Researcher: What surface does the binder cover on this target, a cysteine-rich CPCC domain-containing protein from Bacillota?

The target is: MGYRCLCCGYLTLPVPDREAIGYICPVCFWENDVFLKKYTHKSACNRSLTLQEGEKNFIKFGACQERLVQYVREPKEEEIPPYYS

The starting binder is: QERERERELDEEEELKIAFLKGAPASPKVLKAIEEMVIRRVLKLFSKKNRREFKRLIKAFFRQFNYSGFDLAYVLRRLERLVAQFKEYIANQ

Modelled complex:
């Protein structure tokens, strides 16, 4: 099935996150960054947001950046993990 | 005024949106592009780093078997991948 996006947690990645080079999550718009070593490091390809900031923005607005909310979609049923909380 | 609001997206973000809307490319086309990229880009790196970078390129193209494809985005992202890998090597 899908693999977990590091920003929103939904199973939207077609390959594991360490292999999803530059993949854009359709649910939160986070660009997967395989060179990002830590949750708190800035990701240049995501407007210098950290994963921590992207996650907080997703919870608050529905996308990793508020201005991008209109370009994302809700997760599909199969993208929702059975134990996601 | 409305058009100014719609242009809040930068050029890179517009390419990402096109990626999300793209259809999968044929495996034959993807393989040809991958081989061309490998041939042209690996020469930028030392022999010991070529194996790791080749693995990254193959992983990059593998994702398009499951998602949309947009050539403009792919080319832009490959340029960034090269720059990111150079930076990674320099920080070893």
């Amino acid at each position: 099935m899908g693999y977990r996006c590091l920003c929103c947690g939904y199973l939207t990645l077609p390959v594991p996150d360490r292999e999803a080079i530059g993949y854009i999550c359709p649910v939160c718009f986070w660009e997967n960054d395989v060179f990002l070593k830590k949750y708190t490091h800035k990701s240049a390809c995501n407007r210098s947001l950290t994963l921590q900031e992207g996650e907080k923005n997703f919870i608050k607005f529905g996308a990793c950046q508020e201005r991008l909310v209109q370009y994302v979609r809700e997760p599909k049923e199969e993208e929702i993990p059975p134990y996601y909380s | 005024q409305e058009r100014e609001r719609e242009r809040e997206l930068d050029e890179e973000e517009e390419l990402k949106i096109a990626f999300l809307k793209g259809a999968p490319a044929s495996p034959k086309v993807l393989k040809a592009i991958e081989e061309m990229v490998i041939r042209r880009v690996l020469k930028l790196f030392s022999k010991k780093n070529r194996r790791e970078f080749k693995r990254l390129i193959k992983a990059f193209f593998r994702q398009f078997n499951y998602s949309g494809f947009d050539l403009a985005y792919v080319l832009r992202r490959l340029e960034r991948l090269v720059a990111q890998f150079k930076e990674y090597i320099a920080n070893q």

Modeller: It covers hydrophobic strand and loop residues flanked by charges. Binder helix 1 runs across the target's Ile24, Phe29 and Tyr71 and reaches its Arg47 and Arg67. Helices 3 and 4 cover the target's Glu19 to Ile24, Glu31 and Phe35. All structures and binding effects here are computed, not measured.

Researcher: What happens with binder Glu13 to Asp, Leu20 to Val and Ala59 to Leu?

Modeller: This design is predicted to boost binding and becomes the baseline. Asp13 keeps the salt bridges to the target's Arg47 and Arg67 and adds contact with its Leu68. Val20 still touches target Ile24, Pro26 and Phe29, while Leu59 offers more surface to target Glu19. The fit may be closer, though no edit can be credited alone.

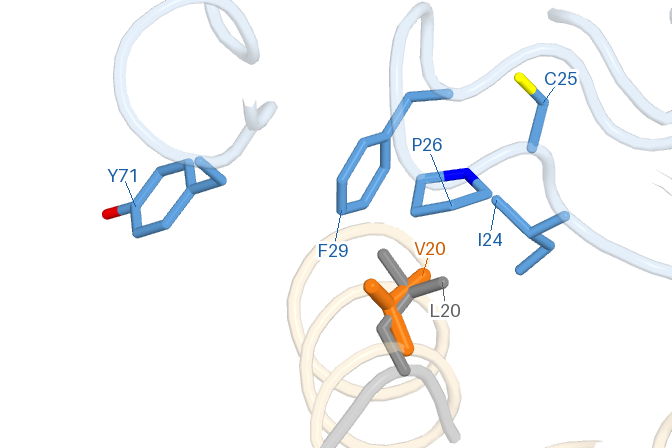
Leu20 to Val near target Ile24, Pro26 and Phe29, with the old side chain gray, the new orange and target residues blue. Each close-up shows one of several predicted models, with close polar atoms joined by dashes; a bond that most other predictions lack is treated as absent in the text.

Researcher: And Tyr73 to Phe, Leu81 to Val and Phe85 to Asn?

Modeller: The modelled interaction gets weaker, so the baseline stays. Tyr73 touches the target's Ile24 and hydrogen-bonds to its Glu31 and Gly22 backbone. Phe, lacking the hydroxyl, keeps none of this. The shorter Val81 loses target Ile21 and Phe35, so helix 4 probably loosens.

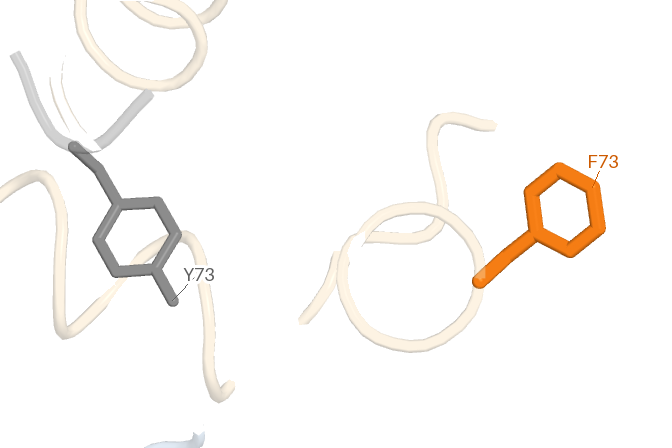
Tyr73 to Phe, with the old binder overlaid on the new pose and no target residue close enough to draw.

Researcher: What about Gln63 to Leu, Tyr73 to Phe and Arg77 to Gln?

Modeller: The calculation disfavors them, and finds no reliable binding position. Leu63 cannot make the glutamine's hydrogen bond to the target's Ile21 backbone, Phe73 again lacks the hydroxyl, and neutral Gln77 cannot form a salt bridge with target Glu31. Any of these could matter.

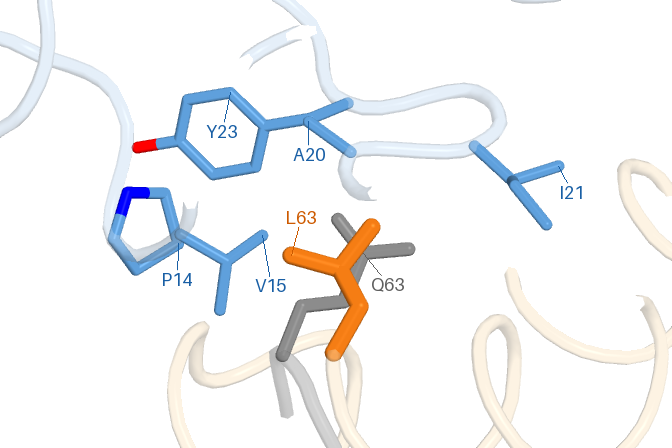
Gln63 to Leu near target Val15, Ile21 and Tyr23.

Researcher: How do Ile17 to Val, Lys21 to His and Gln63 to Asn fare?

Modeller: They give a better predicted binder, which is the new baseline. His21 hydrogen-bonds to the target's Tyr71 backbone, where lysine had no lasting contact. Val17 stays against target Phe29 and Tyr71. Asn63 loses target Val15 but keeps Tyr23 and the bond to the Ile21 backbone, suggesting that the amide matters more than its reach. Binder Leu9 also shifts from target Tyr71 to Arg47, and binder Asp10 from target Arg47 to Arg67.

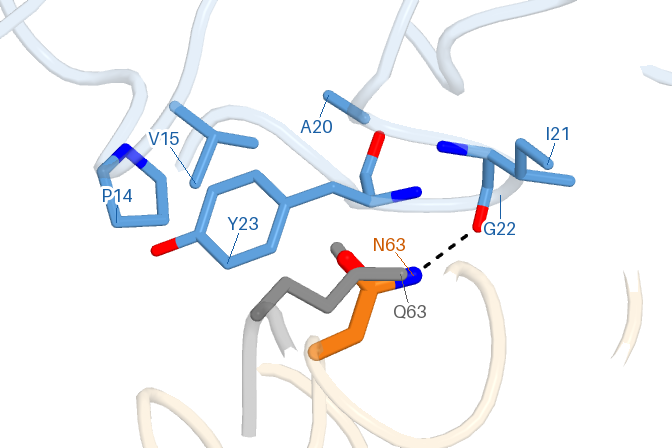
Gln63 to Asn near target Ile21, Gly22 and Tyr23.

Researcher: What do Lys31 to Arg and Leu81 to Ile do?

Modeller: The modelled interaction gets stronger, and both edits join the baseline. Binder position 31 stays off the interface. Leu81 lies against the target's Phe35, whereas Ile81 meets its Ile21, from which binder Leu59 and Phe60 draw back. Isoleucine branches like the earlier valine but reaches further, which may suit this hydrophobic spot.

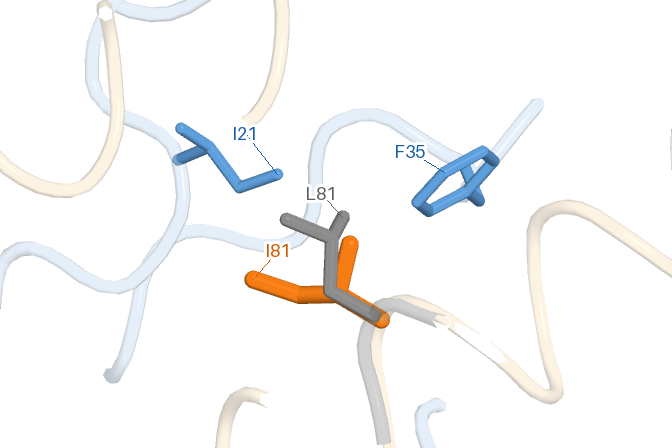
Leu81 to Ile beside target Ile21 and Phe35.

Researcher: How about Glu6 to Ile, Leu30 to Lys and Ala72 to Lys?

Modeller: They are predicted to diminish binding sharply, and are dropped. None of these positions holds the target before or after, although binder Leu9 loses target Arg47. The contacts leave the size of the loss unexplained.

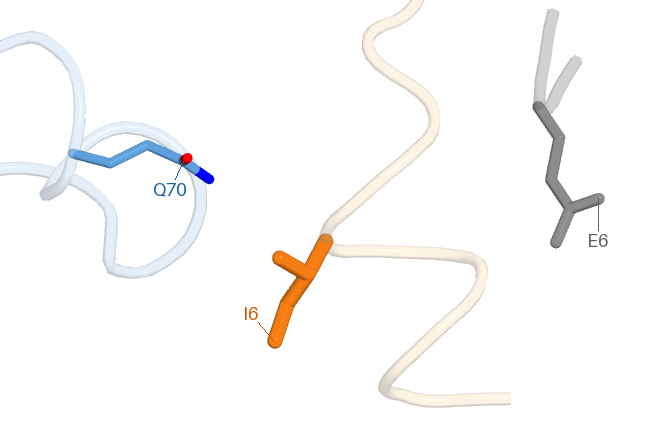
Glu6 to Ile near target Gln70, with the old binder overlaid on the new pose.

Researcher: And Phe19 to Gln, Arg40 to Lys and Phe69 to Lys?

Modeller: This is a much poorer predicted binder. Only position 19 is at the interface, where the ring rests on the target's Tyr23 and Ile24. Gln19 keeps Ile24 and hydrogen-bonds to the target's Gly22 backbone, but loses Tyr23. The new bond may be poor compensation for aromatic packing.

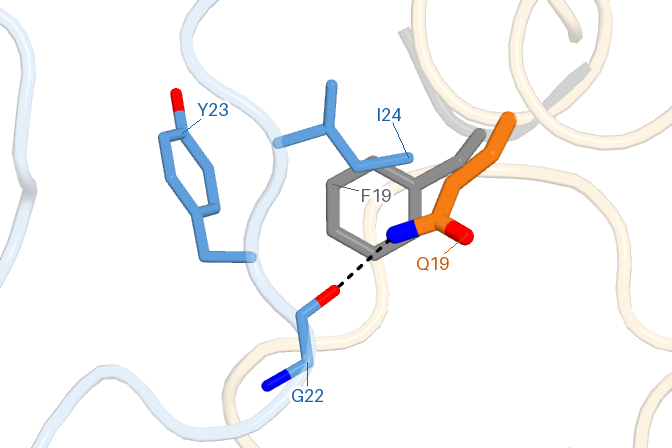
Phe19 to Gln beside target Gly22, Tyr23 and Ile24.

Researcher: What comes of Glu11 to Pro and Tyr73 to Thr?

Modeller: The pair is strongly disfavored by the calculation. Thr73 has a hydroxyl but seems too short to use it, losing both the target's Gly22 backbone and its Ile24. Position 11 has no target partner, but proline could distort helix 1.

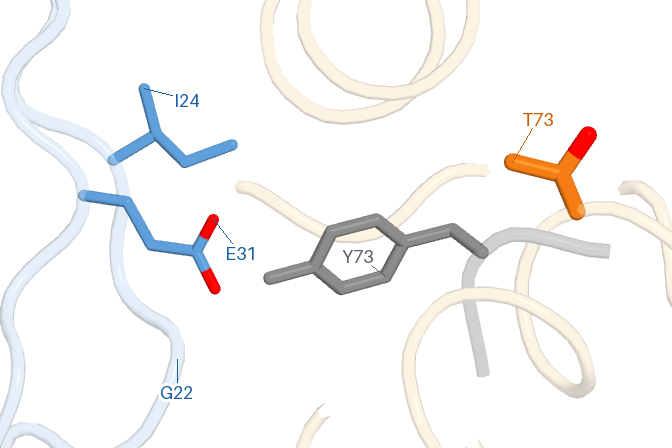
Tyr73 to Thr near target Gly22, Ile24 and Glu31.

Researcher: What about Pro27 to Lys, Leu44 to Gly and Phe64 to Leu?

Modeller: Predicted binding diminishes, so the baseline stands. All three lie away from the target, yet binder Lys16 loses target Phe29 and binder Phe19 loses target Tyr23. Glycine in helix 2 and a smaller side chain in helix 3 may unsettle the binder's own fold.

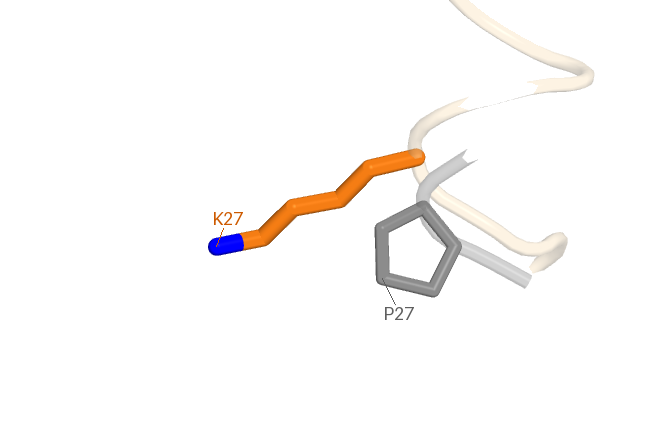
Pro27 to Lys, with no target residue near enough to draw.

Researcher: How do Arg50 to Gln and Asp70 to Met fare?

Modeller: The modelled interaction gets far weaker. Neither position engages the target in either form. Helix 3 contacts rearrange, with binder Arg62 leaving target Val15, but they offer no clear explanation.

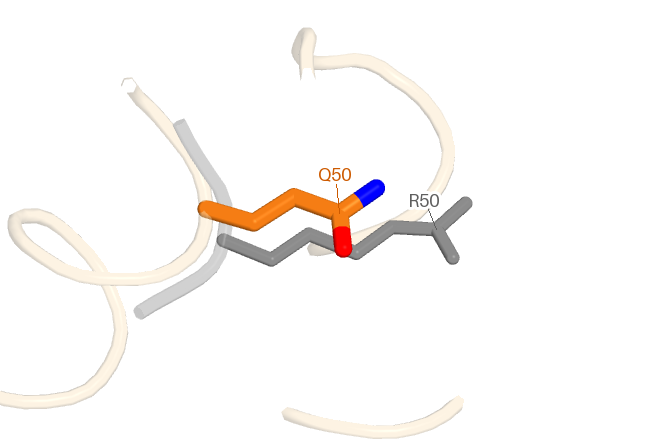
Arg50 to Gln, with no target residue within drawing range.

Researcher: And Glu6 to Ile with Glu14 to Gln?

Modeller: The calculation heavily disfavors this design. Ile6 only grazes the target's Tyr71, and position 14 remains without a partner. Binder Leu9 loses target Arg47, and binder Asp10 swaps target Arg67 for Arg47. Removing acids from helix 1 might reduce its attraction to those arginines.

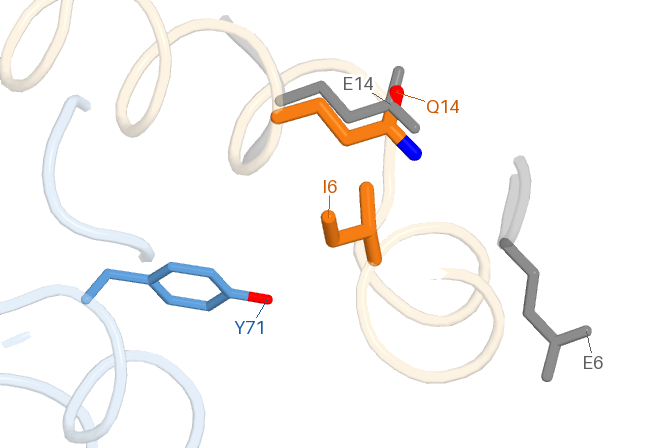
Glu6 to Ile and Glu14 to Gln with target Tyr71, the old binder overlaid on the new pose.

Researcher: What do Arg77 to Lys, Arg80 to His and Gln84 to His do?

Modeller: They make a far poorer predicted binder. Lys77 keeps the salt bridge to the target's Glu31 and His84 stays on its Phe35, but His80 loses the arginine's contact with its Cys45. Histidine is shorter and mostly neutral, which may suit this acidic region less well.

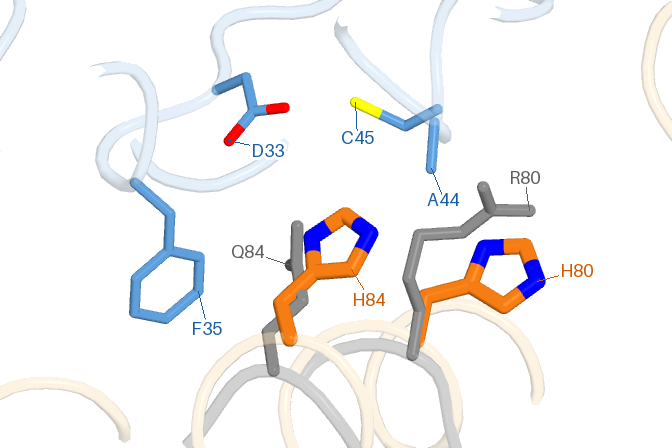
Arg80 to His and Gln84 to His near target Asp33, Phe35 and Cys45.

Researcher: How about Leu56 to Val and Ser67 to Trp?

Modeller: Binding is predicted to diminish greatly. Val56 retains the target's Ile21 and Phe35, and Trp67 lies against its Tyr23, which serine only brushes. However, binder Tyr73 loses its bond to the target's Gly22 backbone, and binder Ile81 leaves target Ile21. The added bulk or the shorter side chain may shift helix 4.

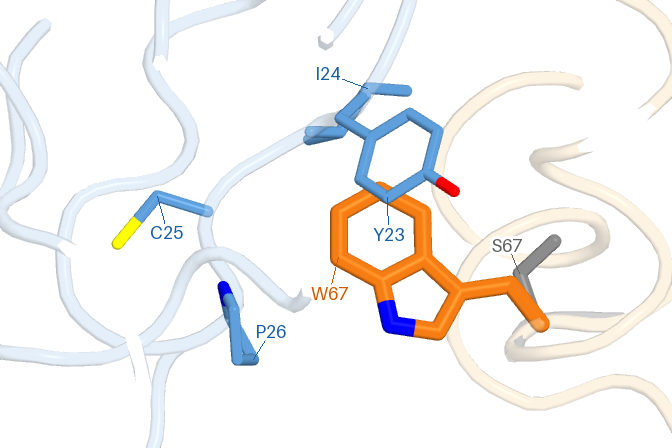
Ser67 to Trp near target Tyr23, Ile24 and Pro26.

Researcher: What happens with Phe19 to Tyr, Val20 to Ala and Arg62 to Glu?

Modeller: The design is strongly disfavored, and its placement on the target is uncertain. Tyr19 adds a polar group to a packing ring, and Ala20 offers less surface to the target's Ile24, Pro26 and Phe29. Glu62 puts an acid where arginine pairs with target Glu19, probably replacing attraction with repulsion.

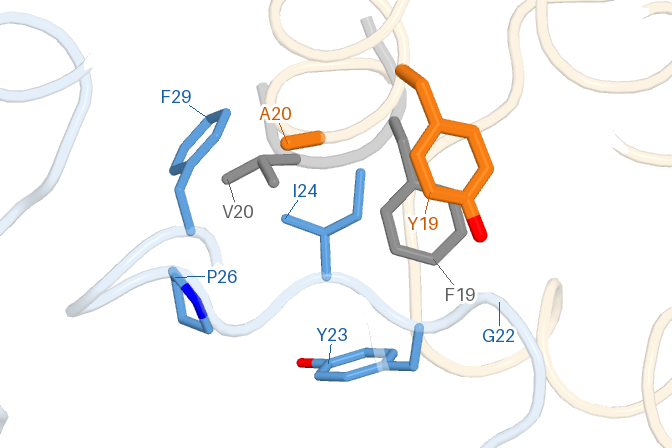
Phe19 to Tyr and Val20 to Ala near target Tyr23, Ile24, Pro26 and Phe29.

Researcher: And Lys16 to Pro, Phe19 to Tyr and Leu56 to Phe?

Modeller: The modelled interaction gets much weaker, with no dependable arrangement of the complex. Lys16 lies along the target's Ile24 and Phe29, pairs with its Glu31 and hydrogen-bonds to its Cys45 backbone. Proline lacks that reach and charge, and tends to break helices. Tyr19 and the larger Phe56 may also fit badly.

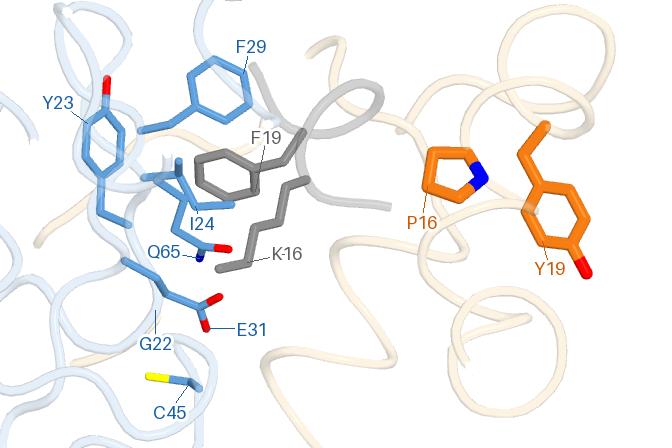
Lys16 to Pro and Phe19 to Tyr, overlaid on the earlier pose, near target Ile24, Phe29, Glu31 and Cys45.

Researcher: What about Leu59 to Ala, Ser67 to Ile and Tyr73 to Leu?

Modeller: These are predicted to diminish binding substantially. Ala59 only skims the target's Glu19, where leucine sits firmly, and Ile67 misses its Tyr23. Leu73 loses target Gly22 and Ile24. Like Phe and Thr, it suggests that this position needs both length and a hydroxyl.

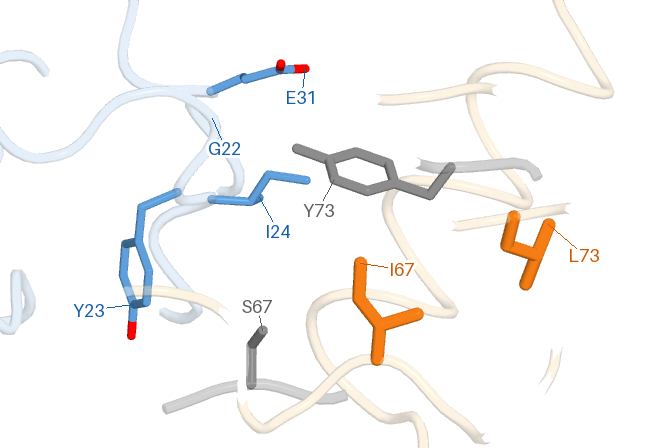
Tyr73 to Leu and Ser67 to Ile near target Gly22, Tyr23 and Ile24.

Researcher: How do Phe19 to Met and Phe85 to Val fare?

Modeller: The result is a much poorer predicted binder, with no trustworthy docking position. Methionine is hydrophobic but lacks the flat ring that meets the target's Tyr23 and Ile24. Phe85 only brushes target Phe35, though it could support the binder's own core.

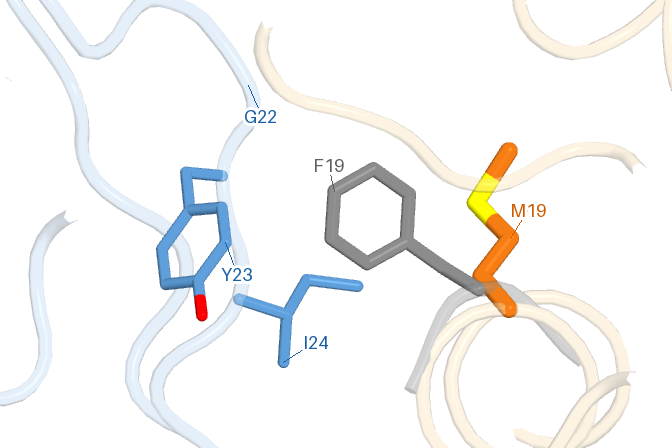
Phe19 to Met beside target Gly22, Tyr23 and Ile24.

Researcher: What comes of Leu56 to Arg, Phe60 to Met and Phe85 to Leu?

Modeller: The calculation strongly disfavors them and cannot place the binder with confidence. Arg56 brings a charge to where leucine nestles against the target's Ile21 and Phe35, a likely mismatch. Both phenylalanines touch the target only lightly, so their replacement may act through the fold.

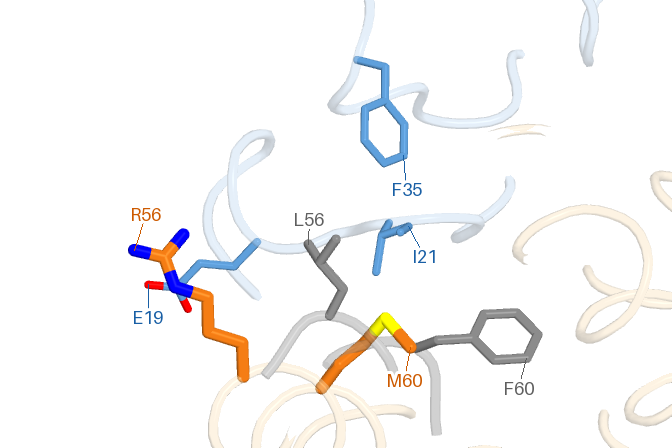
Leu56 to Arg and Phe60 to Met, overlaid on the earlier pose, near target Glu19, Ile21 and Phe35.

Researcher: And Asp13 to Glu, Leu59 to Met and Arg62 to Asn?

Modeller: The modelled interaction gets far weaker, and the binding position is unresolved. Asn62 lacks the charge to pair with the target's Glu19, and Met59 changes the packing against that same residue. Glu13 reaches target Arg47 and Arg67 in the starting design, so the helix 3 edits are the likelier cause.

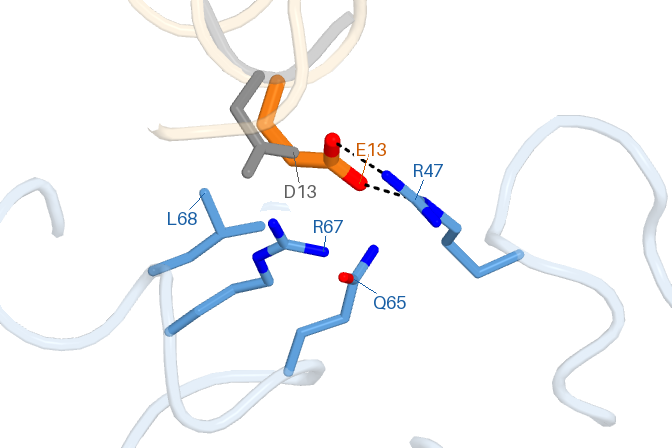
Asp13 to Glu near target Arg47, Arg67 and Leu68.

Researcher: Which design comes out best overall?

Modeller: The baseline carrying Asp13, Val17, Val20, His21, Arg31, Leu59, Asn63 and Ile81. It is a far better predicted binder than the start, and its interface is modelled with confidence.

Its sequence is: QERERERELDEEDELKVAFVHGAPASPKVLRAIEEMVIRRVLKLFSKKNRREFKRLIKLFFRNFNYSGFDLAYVLRRLERIVAQFKEYIANQ

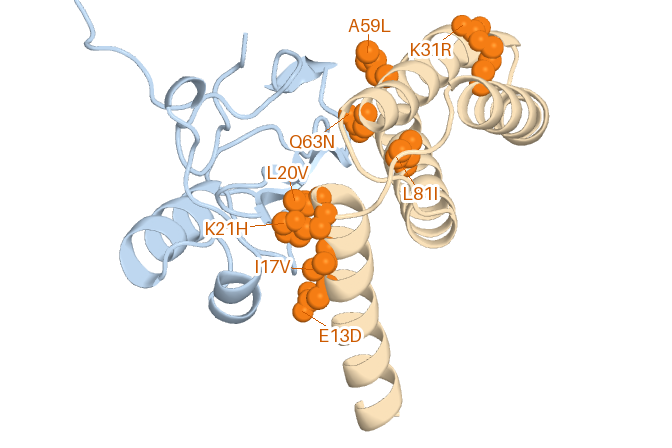
The final complex, with the target pale blue, the binder pale orange and side chains that differ from the start as orange spheres.

Researcher: What does this target want from a binder?

Modeller: Edits come in groups, so single preferences are inferences. The predictions favor hydrophobic cover: binder Val17 and Val20 around target Phe29, binder Phe19 on target Tyr23 and Ile24, binder Leu56 and Ile81 against target Ile21, and binder Leu59 along target Glu19.

They favor polar side chains that reach the target's backbone, with binder Tyr73 at its Gly22, Asn63 at its Ile21 and His21 at its Tyr71. They also favor matched charges: binder Asp10 and Asp13 facing the target's arginines, Lys16 and Arg77 at its Glu31, and Arg62 at its Glu19.

They disfavor replacing binder Phe19 or Tyr73, charge at position 56, bulk at 67, loss of the positive charge at 62, and proline within helix 1. Positions off the interface call for care too, since edits there can sharply diminish predicted binding.